The starting design is a 64-residue minibinder that lays an opening loop and two helices against bacterial uS5, a protein of the small ribosomal subunit. All structures and changes in binding described here are computed predictions, not measurements.

Target sequence: MEINREDFEESIVNIGRVTKVVKGGRRFRFTALIVVGNKNGTVGYGMGKAKEVPDAIRKGVDNAFKNLTTISIKGTTIAHDIEHKYNASRILLKPASEGTGVIAGGAARHVLELAGIKDVLTKSIGSNNPGTLVRATVEALTRIKG

Starting binder: EEPGPPVWEEEEGRRLARLARRLIPYSDDPELMDILKELIDIKSPEDREKFLDRLEKALDKAEQ

Backbone model:
């Protein structure tokens, strides 16, 4: 399947650093957690790691495009409630009426907005780790049957 | 893995992604690379906005 990346928006959830122990001491690598989406039911996420920030971002974007999934949207919202857990992160998604907006904080909002959901209520319980929340949110969306 | 750095607001994350894409032709510009390294030390939403403004101005200059 050929993906036209111009149809997708990209968003950076966070940029961080990790320490890599190498011969001669410690070195830092940057991390970039990326969400991509066409605002029309296709969304993906990826993590990049590199010595320089732009390289970490580019790798994260490339990985996100290799990890695309299509989810069901009903009108401006989702078809039904879903609760999903990945690792210590639990996310609850509930349909919302037109005009409500995306009621989500942190990492989950990136996923919902770029997936194209206009109205949804969310609650996250447990870990605030952005990577596990992004994954939990995407997995929850893939489980929705519309 | 330790708790990650602060999560950017969705609008800020999109703006940063767009600026990073604009930066690709200038990846060997030391001024732009130095600005980008400040990114991990930003602690507040206000400082993120200032950083994004500064990065955009530097990109505008490089593109002239």

The binder's loop and first helix follow a target strand, with binder W8 and G13 making backbone hydrogen bonds to target V13 and I12. Binder R14 and R21 form salt bridges with target E9 and E10, respectively. The second helix rests nonpolar side chains against target I15, F30 and P54. Each variant is compared with the working design, the best one so far.

What does E10K, a charge reversal in the binder's first helix, do? It is predicted to be very harmful. The glutamate lies against target R109, H110 and the like-charged E113. Lysine forms a salt bridge with E113 and reaches L114, but leaves R109 and H110 and approaches the target's positive K39. Those costs may outweigh the new bridge.

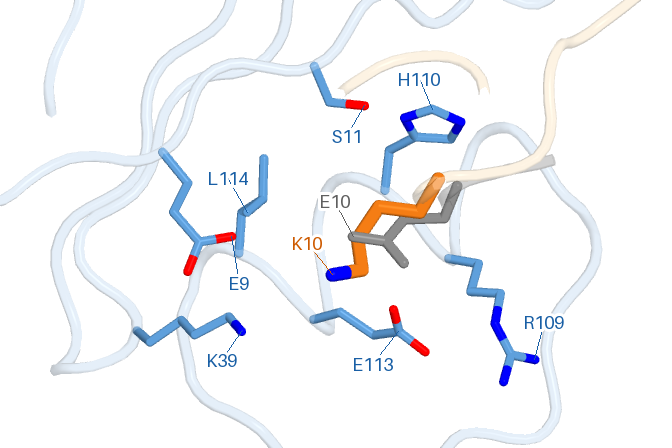
E10K beside target K39, R109, H110 and E113, with the old side chain gray, the new one orange and target residues blue. Here and below, any dashes link polar atoms that lie close in one sampled model; the description keeps to bonds found in a majority of the models.

How does M33R fare in the second helix? This swap is predicted to be harmless, leaving binding about the same. Methionine touches target P54, whereas arginine finds no lasting partner, and binder L36 picks up target V53. The methionine seems dispensable, but with nothing gained overall, it stays.

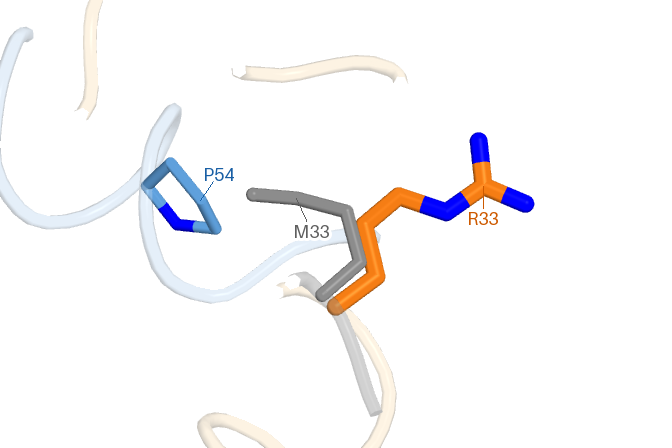
M33R near target P54.

What about E9L in the binder's loop? Leucine is predicted to be damaging. Both side chains merely graze target H110, so the local contacts do not explain the result, though elsewhere binder L23 loses touch with target P54.

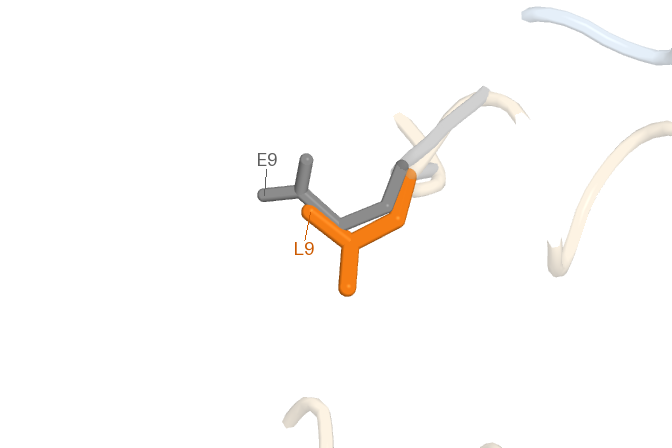
E9L, with no target residue near enough to draw.

How does arginine do in the first helix, as E10R? The variant is predicted to be harmful. Arginine keeps the contact with target H110 and bridges to E113, but gives up R109 and comes near K39. Pairing with one acidic neighbor apparently is not enough among the surrounding positive charges.

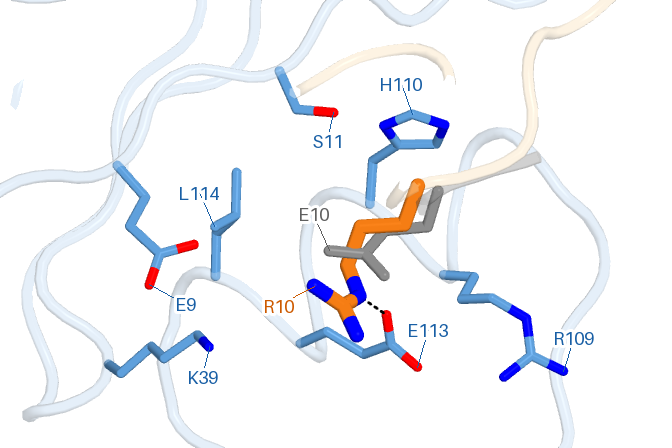
E10R among target K39, R109, H110 and E113.

What follows from L16Y, farther along that helix? It is predicted to be severely damaging. Leucine nestles against target I12, while the tyrosine variant cannot be placed reliably on the target. A larger ring with a polar tip may not fit this nonpolar spot.

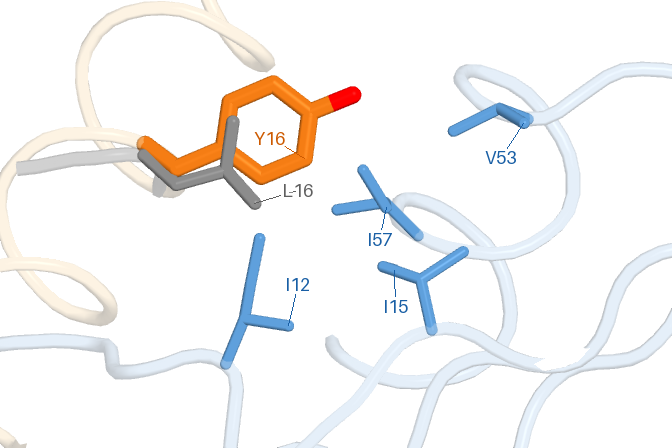
L16Y with target I12, I15, V53 and I57.

Suppose the binder's E10 loses only its charge, through E10Q? That is predicted to be harmful. Glutamine preserves the hydrogen bond to target S11 and the contacts with R109, H110 and E113, while binder L23 slips off target P54. The negative charge may be useful, perhaps by complementing R109.

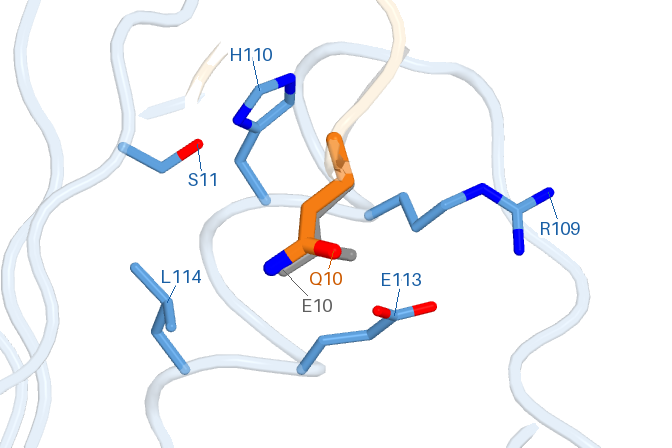
E10Q beside target S11, R109, H110 and E113.

Does R14K, exchanging positive side chains in the first helix, matter? The swap is predicted to be damaging. Lysine retains arginine's salt bridge to target E9 and backbone hydrogen bond to S11. Binder L23 again leaves target P54, but nothing at the swapped position clearly accounts for the decline.

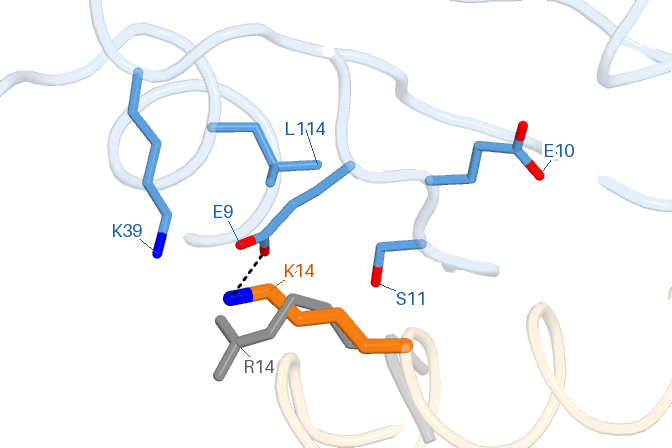
R14K near target E9, S11 and K39.

What happens with K37Y in the second helix? It is predicted to be highly advantageous. Lysine only brushes target E52. Tyrosine settles against target F30 and V53 and hydrogen-bonds to E52 and the backbone of V53, so its ring and hydroxyl appear to suit a nonpolar patch with a polar rim. Elsewhere, binder P5 gains a backbone hydrogen bond to target N14 and binder L36 meets V53, while binder L23 loses P54. Y37 joins the working design.

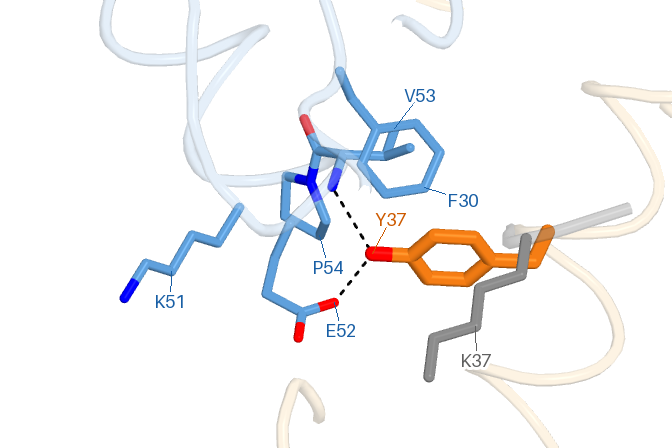
K37Y with target F30, E52 and V53.

How does Y37M compare at the same position? Methionine is predicted to be harmful. It still lies against target F30 and V53 but lacks tyrosine's hydrogen bonds, suggesting that nonpolar contact supplies only part of the benefit.

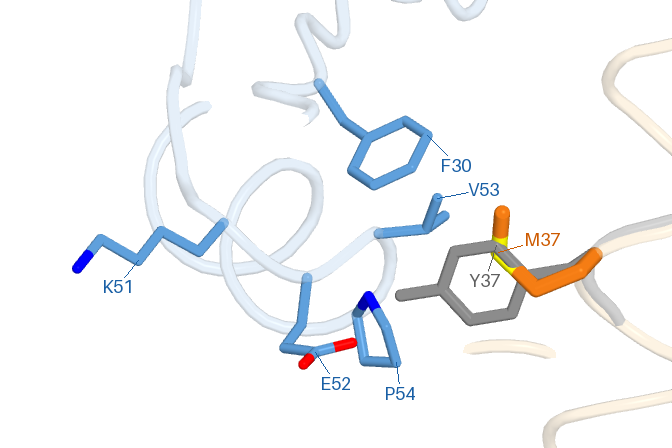
Y37M beside target F30, E52 and V53.

And L36Y, one position earlier? This variant is predicted to be very damaging. Tyrosine touches target V53 and P54 just as leucine does. Binder M33 regains P54, and binder P5 loses its hydrogen bond to target N14. The extra bulk may shift how the binder sits without reaching any new partner.

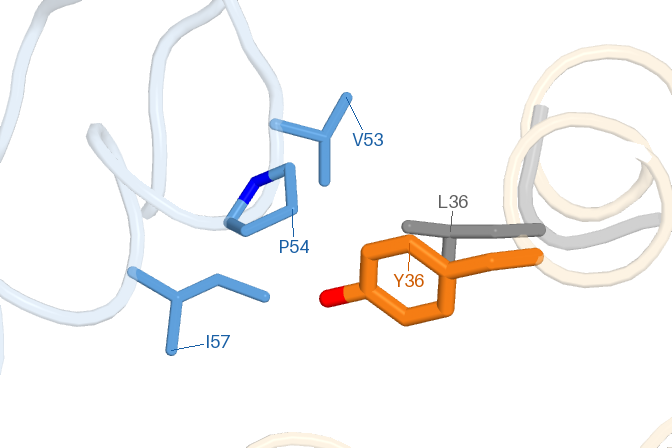
L36Y near target V53, P54 and I57.

What comes of G13W in the first helix? Tryptophan is predicted to be extremely harmful. Glycine hydrogen-bonds backbone to backbone with target I12, and no dependable bound arrangement emerges once it is replaced. So close an approach probably leaves no room for a large side chain.

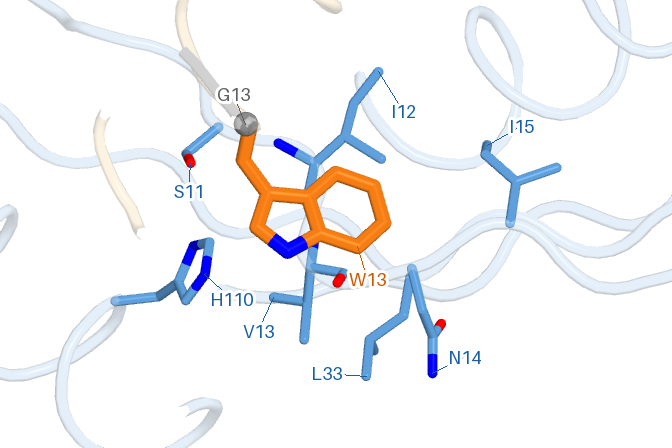
G13W laid onto the earlier design's pose, with target S11, I12, V13 and H110.

How does E10R fare now that the binder carries Y37? Here it is predicted to be strongly damaging. Arginine again forms a salt bridge with target E113, but loses the contact with H110 and the backbone hydrogen bond to S11. Losing that bond may explain why the penalty is steeper than before.

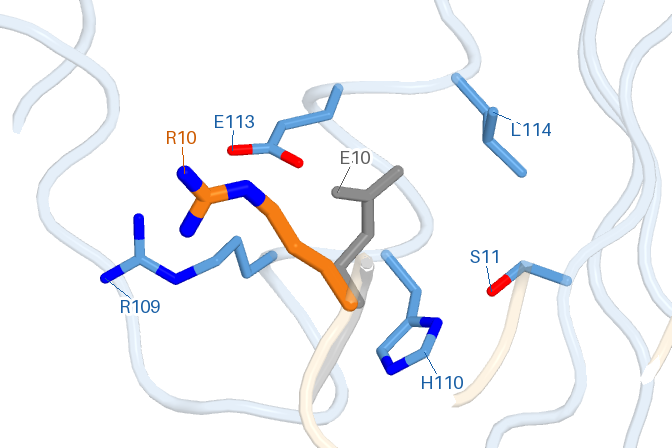
E10R with target S11, R109, H110 and E113.

What is the effect of I40V, which trims a carbon from a second-helix side chain? It is predicted to be very harmful. Isoleucine rests on target R17 and F30, while valine keeps F30 and trades R17 for I15. Binder D41 gains a salt bridge to R17 and binder M33 touches target P54, yet these do not compensate. Isoleucine's reach seems to matter.

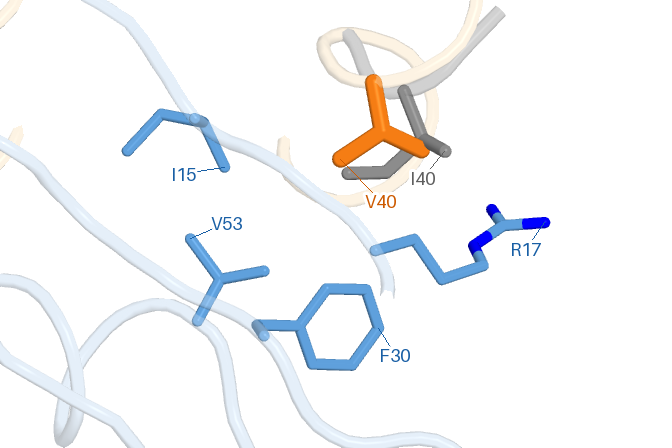
I40V beside target I15, R17 and F30.

What if the second helix takes a glutamine, through Y37Q? The swap is predicted to be severely damaging. Glutamine only skims target F30 and E52, losing tyrosine's snug fit and hydrogen bonds, though binder L23 returns to target P54. Methionine's milder penalty suggests that this site needs nonpolar surface first, with hydrogen bonds adding to it.

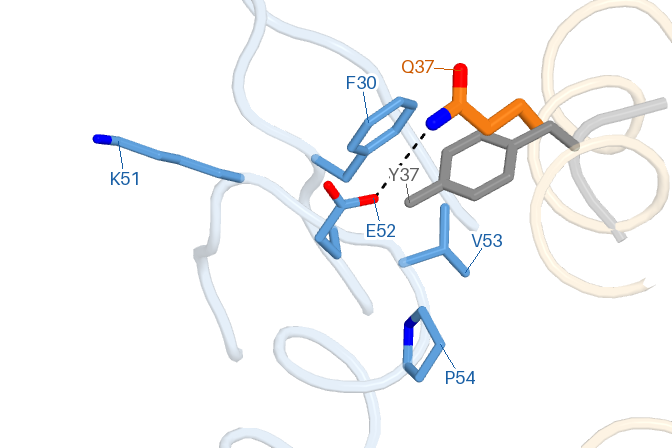
Y37Q near target F30, E52 and V53.

How does G4W affect the binder's opening loop? It is predicted to be helpful. Glycine has no stable partner, whereas tryptophan lies across target N128, N129 and P130. Unlike binder position 13, this position appears to have room for a broad ring that extends the interface. The working design now carries W4 as well as Y37.

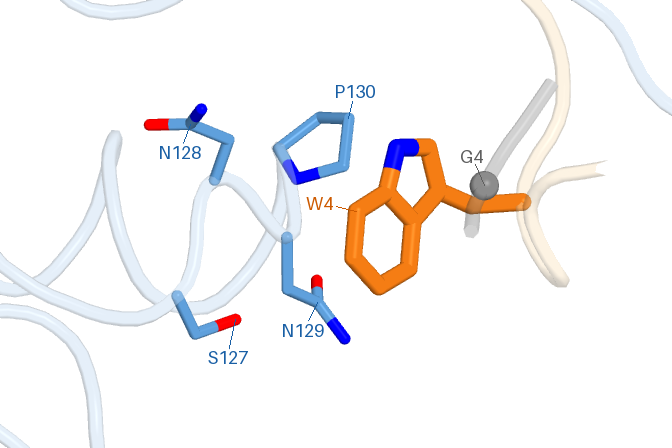
G4W with target N128, N129 and P130.

What about P5S, next door in the loop? Serine is predicted to be harmful. Proline fits along target N14, I15 and G16, with a backbone hydrogen bond to N14. Serine keeps only faint contact with N14 and I15, although binder R14 gains some packing against target E9. Proline's ring probably provides both contact surface and a stiffer loop.

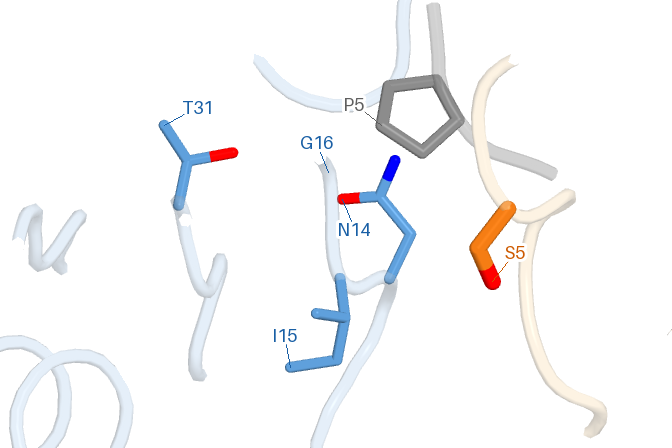
P5S beside target N14, I15 and G16.

Where does E10V, placing a small nonpolar residue in the first helix, leave the binder? It is predicted to be damaging. Valine maintains the contacts with target S11, R109, H110 and E113. Farther away, binder L39 leaves target I15, binder I40 shifts from target R17 to I15, and binder D41 bridges to R17. As with glutamine, the missing charge may be responsible, though the contacts do not settle it.

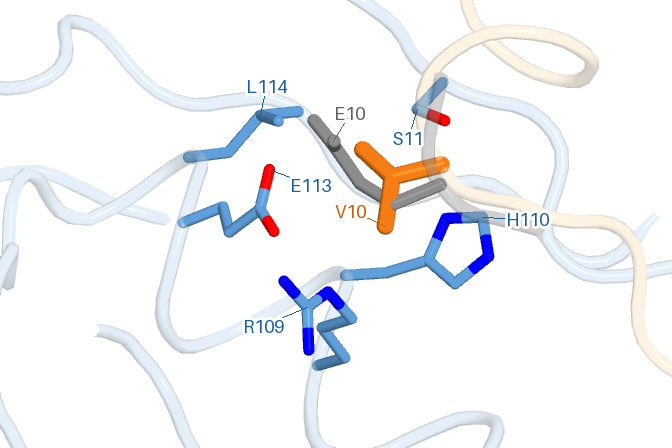
E10V among target S11, R109, H110 and E113.

The best design overall is G4W/K37Y. Together these swaps are predicted to be highly advantageous relative to the start, and the interface is modelled with confidence.

Final binder: EEPWPPVWEEEEGRRLARLARRLIPYSDDPELMDILYELIDIKSPEDREKFLDRLEKALDKAEQ

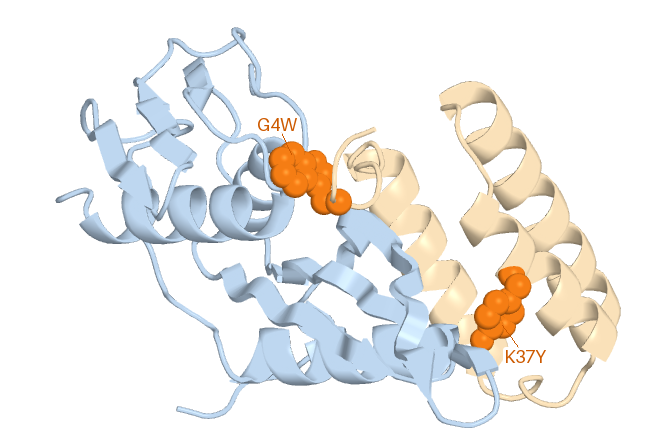
The whole final complex, with the target pale blue, the binder pale orange and the G4W/K37Y side chains as orange spheres.

Against uS5, the predictions favor a binder that hugs the target strand from S11 to G16 and adds aromatic rings where contact is sparse. In the binder's loop, that means tryptophan at position 4, against target N128 to P130, and proline at 5. The first helix does best with glutamate at 10, glycine at 13, arginine at 14 and leucine at 16. The second favors leucine at 36, isoleucine at 40 and especially tyrosine at 37, which combines packing on target F30 and V53 with hydrogen bonding. Binder position 33 appears more forgiving.

The predictions argue against bulky rings at binder positions 13, 16 and 36, smaller side chains at 5, 37 and 40, and leucine at 9. They also disfavor every replacement tried for binder E10, even those that form a salt bridge with target E113.